User: A lysine sits on a strand of my target, close to a glutamate and a neighbouring helix. The protein is MetN, the ATP-binding subunit of a methionine importer from Gammaproteobacteria, possibly just one domain of it.

Target: MSEVFSHPKTPLAQQFIQSTLHLDIPDDYQARLKPTALPDSVPMLRMEFTGHSVDAPLLSETARRFNVNNNIISAQMDYAGGVKFGIMLTEMHGTQEDTQAAIAWLQENHVKVEVLGYV

Starting nanobody: QVQLQESGGGLVQPGGSLTLSCAASGYTFTIYNFGWFRQAPGKENEGVAAINYWGDRITYADSVKGRFTISRDNAKDTVYLRMNSLKPEDTAIYYCASGLVFSRDPAAYDYWGQGTQVTVSS

How should I read the results of mutating this nanobody?

Model: Structures and binding changes are computed, not measured, with each outcome reflecting how a model rates that variant's interface. Each round builds on the best design so far and is compared with it. Numbering runs sequentially along each chain rather than following an antibody scheme.

User: The first round is I31S in CDR1. The isoleucine rests against Q100 and A104 on the target helix.

Model: Predicted affinity is lower, and the variant has no reliable placement on the target. Serine is small and polar, so it probably cannot replace isoleucine's nonpolar cover over the helix.

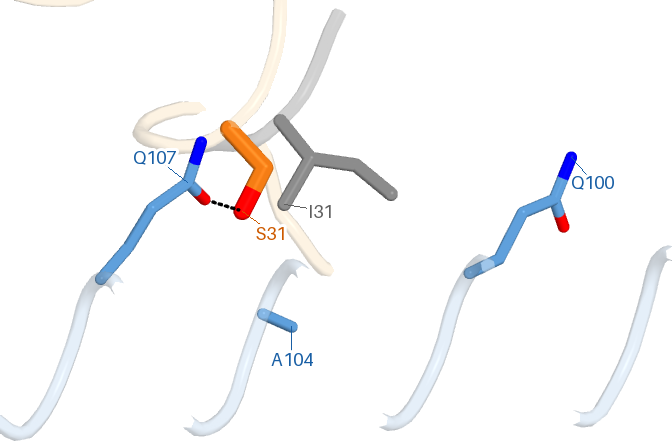
I31S beside target Q100, A104 and Q107, with the old side chain gray, the new one orange and target residues blue. In every panel, a dashed line is a polar contact in that particular model; some don't hold up in repeat predictions, and the text doesn't count them.

User: What about D110E in CDR3, where the aspartate only grazes target T36?

Model: The prediction is essentially unchanged, so D110 stays. Glutamate brushes target Q96 instead, apparently trading one marginal contact for another.

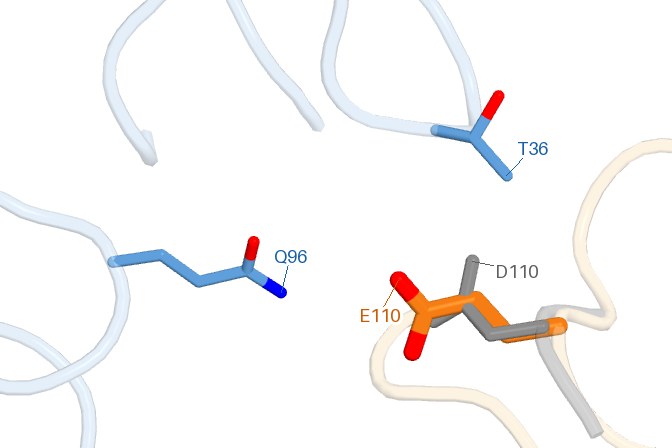
D110E with target T36 and Q96.

User: R57 in CDR2 forms a salt bridge with target E114. How does R57Y fare?

Model: It underperforms in silico, and its binding mode is uncertain. Tyrosine lacks the charge that pairs with E114, and this design seemingly has nothing to compensate.

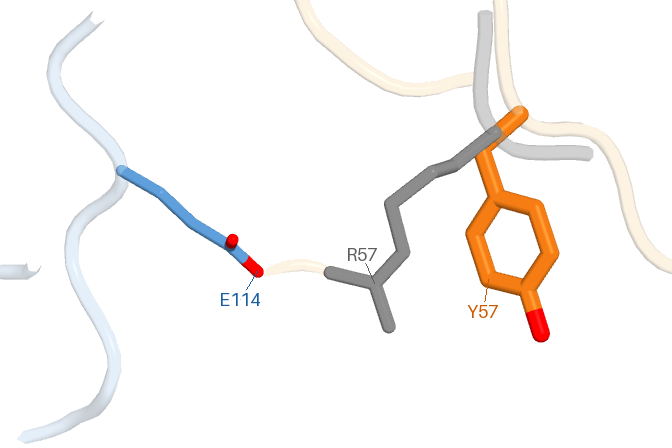
R57Y with target E114.

User: Next is T30K/V101D. T30 in CDR1 skims target Q107, and V101 in CDR3 lies against target L116.

Model: The modelled interface deteriorates sharply, leaving no dependable pose. A charge against leucine could be costly, but the effects of the two mutations cannot be separated.

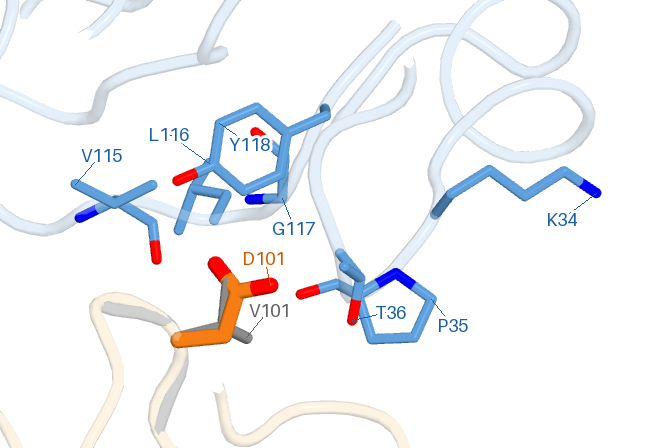
V101D laid onto the earlier design's pose, near target P35, V115, L116 and Y118.

User: And V101L alone, at that same contact with target L116?

Model: Predicted affinity is far lower, again without a convincing pose. Leucine is hydrophobic too, so the position probably depends on valine's compact shape, which branches close to the backbone.

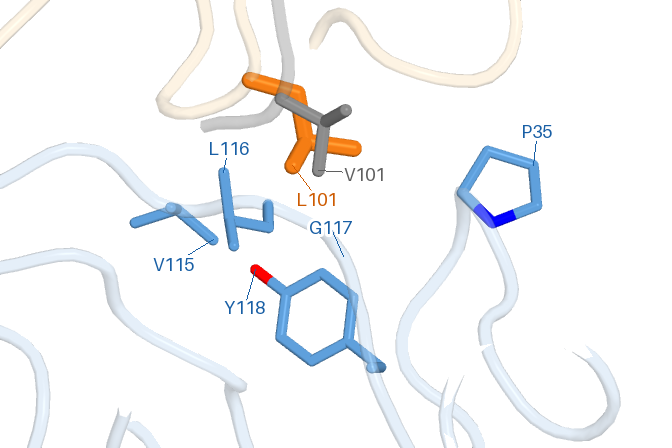
V101L among target P35, V115, L116 and Y118.

User: Its neighbour L100 sits against target Q100 and V115. What does L100M do?

Model: The modelled interface improves, and M100 is carried forward. Methionine keeps the contact with V115 but not Q100. Its flexible, unbranched chain may fit better, though the contacts alone don't explain the gain.

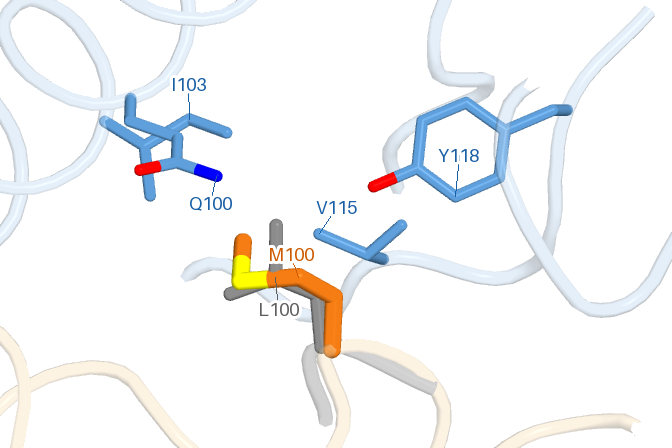
L100M with target Q100, I103, V115 and Y118.

User: In CDR2, W54 leans on target Q107 and K112. What happens with W54Y?

Model: The two come out about level in silico, and W54 remains. Tyrosine makes only a glancing contact with K112, suggesting that the larger ring's packing contributes little overall.

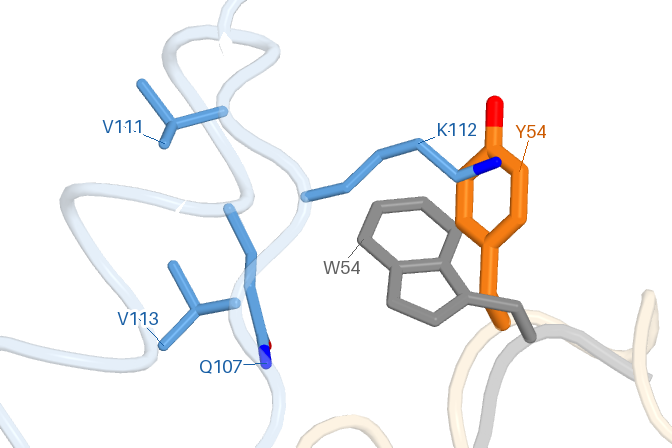
W54Y near target Q107, K112 and V113.

User: Y27G changes a CDR1 residue with no consistent target contact.

Model: Predicted affinity holds steady, so the mutation is not kept. Glycine makes no lasting contact either, while the nanobody's T30 gains a backbone hydrogen bond to target Q107. The loop may adjust without any net benefit.

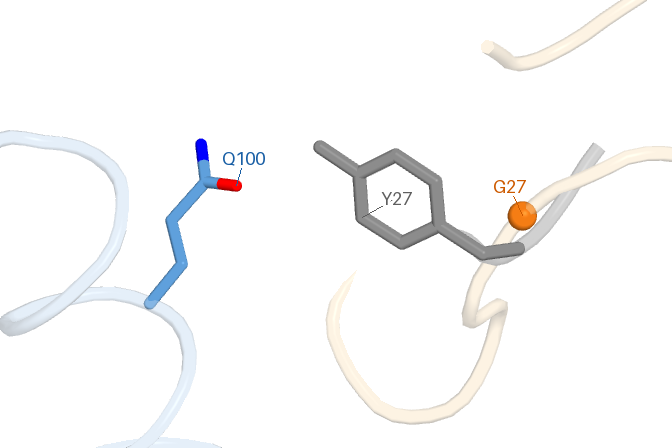
Y27G with target Q100.

User: How about D110S, again at the light contact with target T36?

Model: The modelled interface is much the same, and D110 stays. Serine grazes T36 too, so the negative charge seems dispensable.

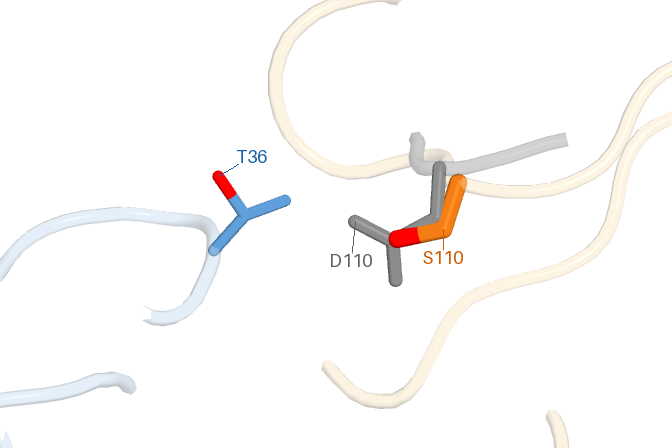
D110S with target T36.

User: D56 in CDR2 has a salt bridge to target K112. What comes of D56L?

Model: This variant underperforms in silico. Leucine finds no stable contact with the target, so the likely cost is a lost charge pair with no packing in return.

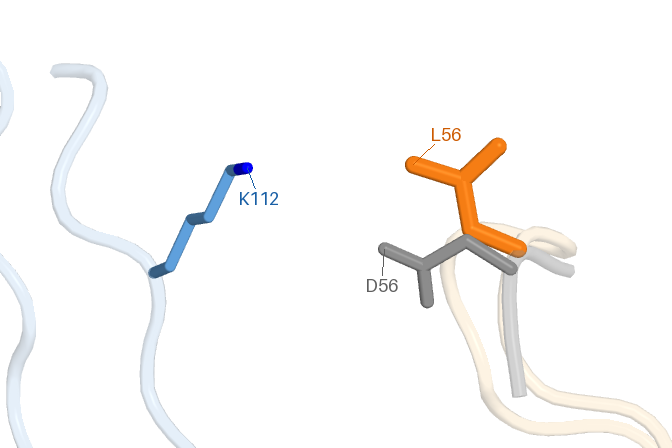
D56L with target K112.

User: Now T28R/A107I. T28 in CDR1 has no regular target contact, and A107 in CDR3 lightly touches target P35 and T36.

Model: Predicted affinity is higher, and both mutations join the best design so far. R28 lies along the target helix at Q100, A101 and A104, while I107 settles against P35. Both longer side chains plausibly add contact area, but neither can be credited individually.

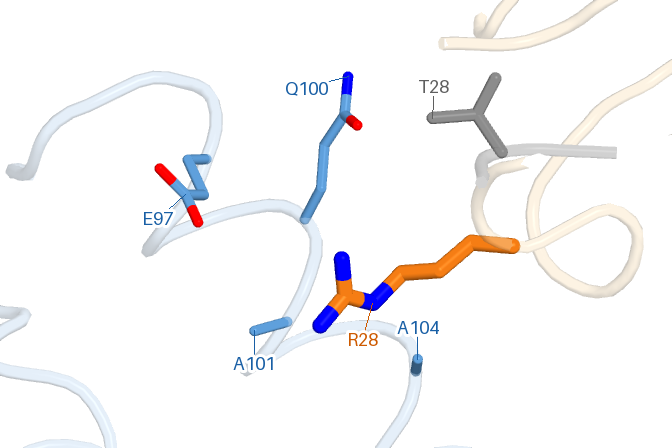
T28R with target E97, Q100, A101 and A104.

User: In this design, W54 contacts target Q107, K112 and V113, and V101 contacts target P35. What about W54F/V101S?

Model: The pair underperforms badly in silico, with no trustworthy pose. Since position 54 tolerates tyrosine and V101L alone is so damaging, the serine is the likelier cause, though this round cannot establish that.

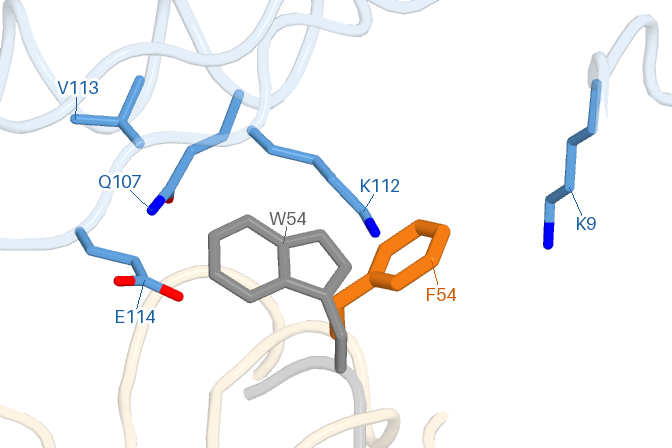
W54F near target Q107, K112, V113 and E114.

User: D110 still only skims target T36. How does D110E do on the updated design?

Model: There is no appreciable change in predicted affinity, and it is not adopted. Glutamate brushes target T36, A37 and Q96, while the nanobody's W54 loses its packing on Q107 and V113. Position 110 again looks peripheral.

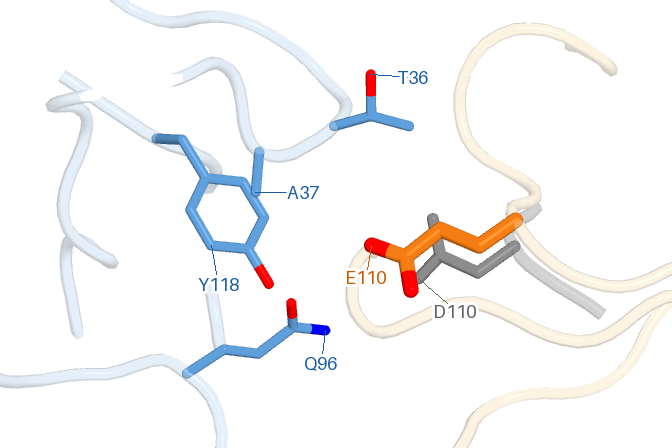
D110E with target T36, A37, Q96 and Y118.

User: W54D replaces the ring that lies against target Q107, K112 and V113. What is the result?

Model: It outperforms the best design so far in silico and takes its place. D54 forms a salt bridge with K112. The nanobody's Y53 also gains a hydrogen bond to the backbone of target V113, and V101 gains packing on target V115. Charge pairing probably suits this lysine better than a ring does, and the smaller side chain may let neighbours settle against the strand.

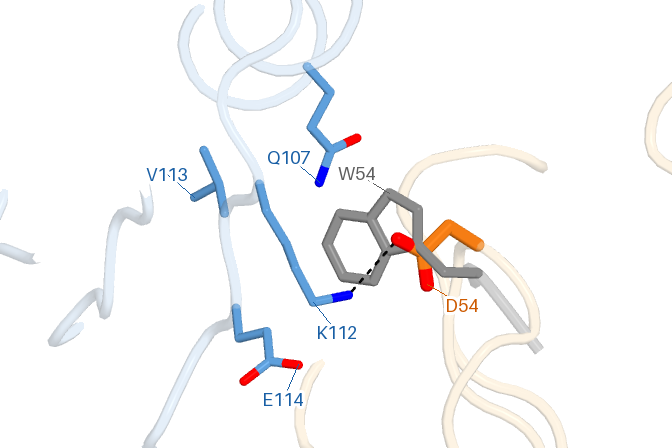
W54D with target Q107, K112, V113 and E114.

User: With D54 present, R57 still pairs with target E114. What does R57Y do here?

Model: This time predicted affinity is about the same, and R57 is retained. Tyrosine lies against target K112 and E114. The nanobody's N52 gains a hydrogen bond to E114 and Y53 packs against it, although D54 now sits near that like charge. These new contacts may offset the missing salt bridge, so the same mutation can fare differently as its surroundings change.

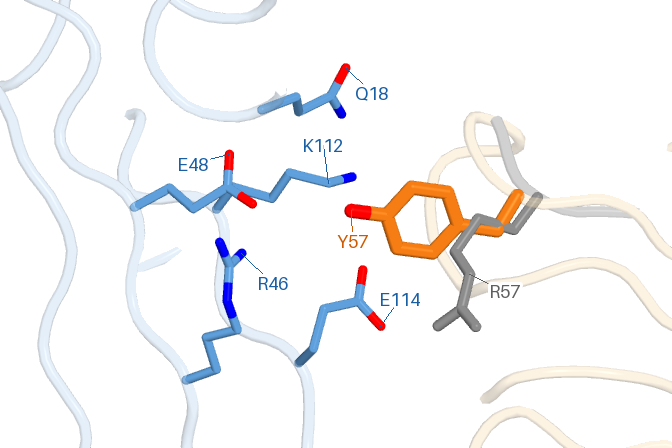
R57Y with nearby target residues, including K112 and E114.

User: M100 rests on target V115. What about M100D?

Model: The modelled interface deteriorates steeply. Aspartate still touches V115, and it adds packing and a hydrogen bond with target Y118. Stripping water from a charged group beside a nonpolar surface probably costs more than those contacts repay.

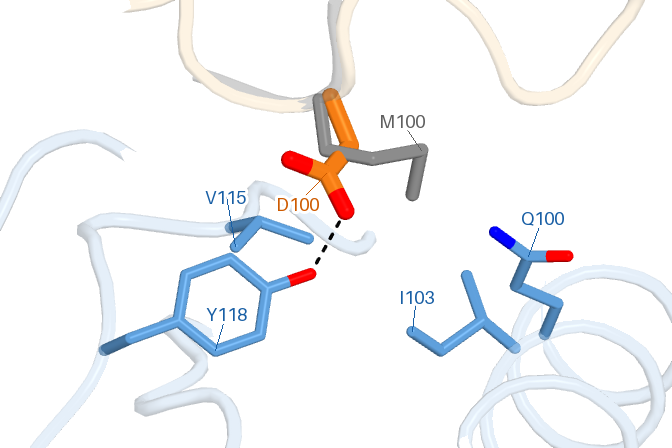
M100D with target Q100, I103, V115 and Y118.

User: R28 now lies against target A101. How does R28F compare?

Model: Predicted affinity is lower, so R28 stays. Phenylalanine contacts target A101 and A104, but the nanobody's V101 loses its packing on target V115. The rigid ring may shift the binder's seating, though that link is uncertain.

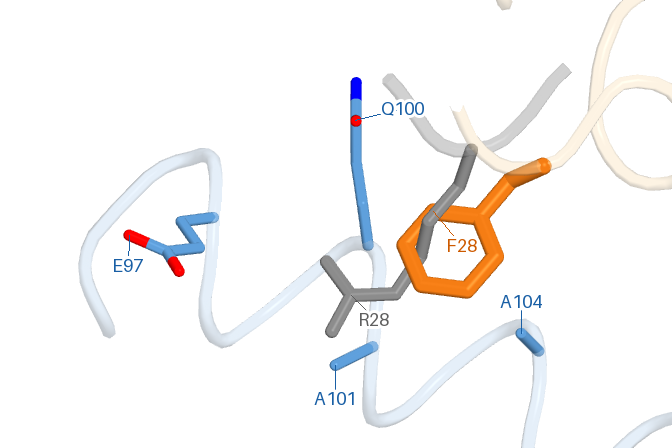
R28F with target E97, Q100, A101 and A104.

User: Which design is best overall?

Model: The one carrying T28R/W54D/L100M/A107I. It outperforms the starting nanobody by a wide margin in silico, and its interface is confidently predicted.

Its sequence: QVQLQESGGGLVQPGGSLTLSCAASGYRFTIYNFGWFRQAPGKENEGVAAINYDGDRITYADSVKGRFTISRDNAKDTVYLRMNSLKPEDTAIYYCASGMVFSRDPIAYDYWGQGTQVTVSS

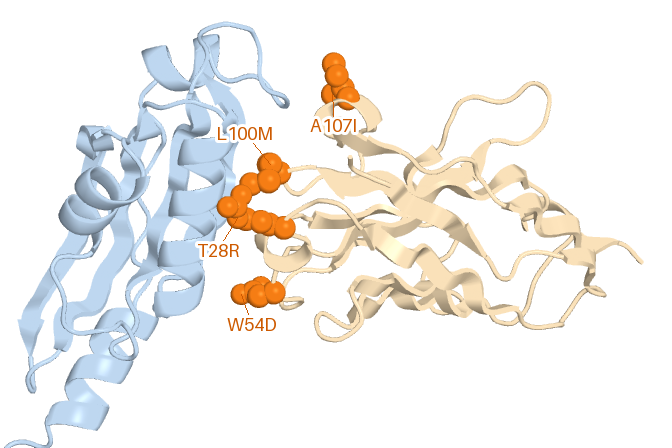
The final complex, with the target pale blue, the nanobody pale orange and side chains that differ from the start as orange spheres.

User: So what does this target want from a binder?

Model: Along the target strand, the predictions favor complementary charges: aspartates at binder positions 54 and 56 for K112, and arginine at 57 for E114, although tyrosine is tolerated there in the later design. The binder's Y53 adds a hydrogen bond to the strand's backbone.

Around target V115, L116 and P35, they favor nonpolar side chains of the appropriate shape: flexible methionine at 100, compact valine at 101 and isoleucine at 107, the last supported only together with R28. On the target helix, the binder's I31 covers Q100, I103 and A104, Y32 hydrogen bonds to Q100, and R28 rests on A101.

The predictions argue against serine at 31, leucine at 56, aspartate at 100, phenylalanine at 28 and replacing V101, even with leucine. The changes tried at 27 and 110 make little difference.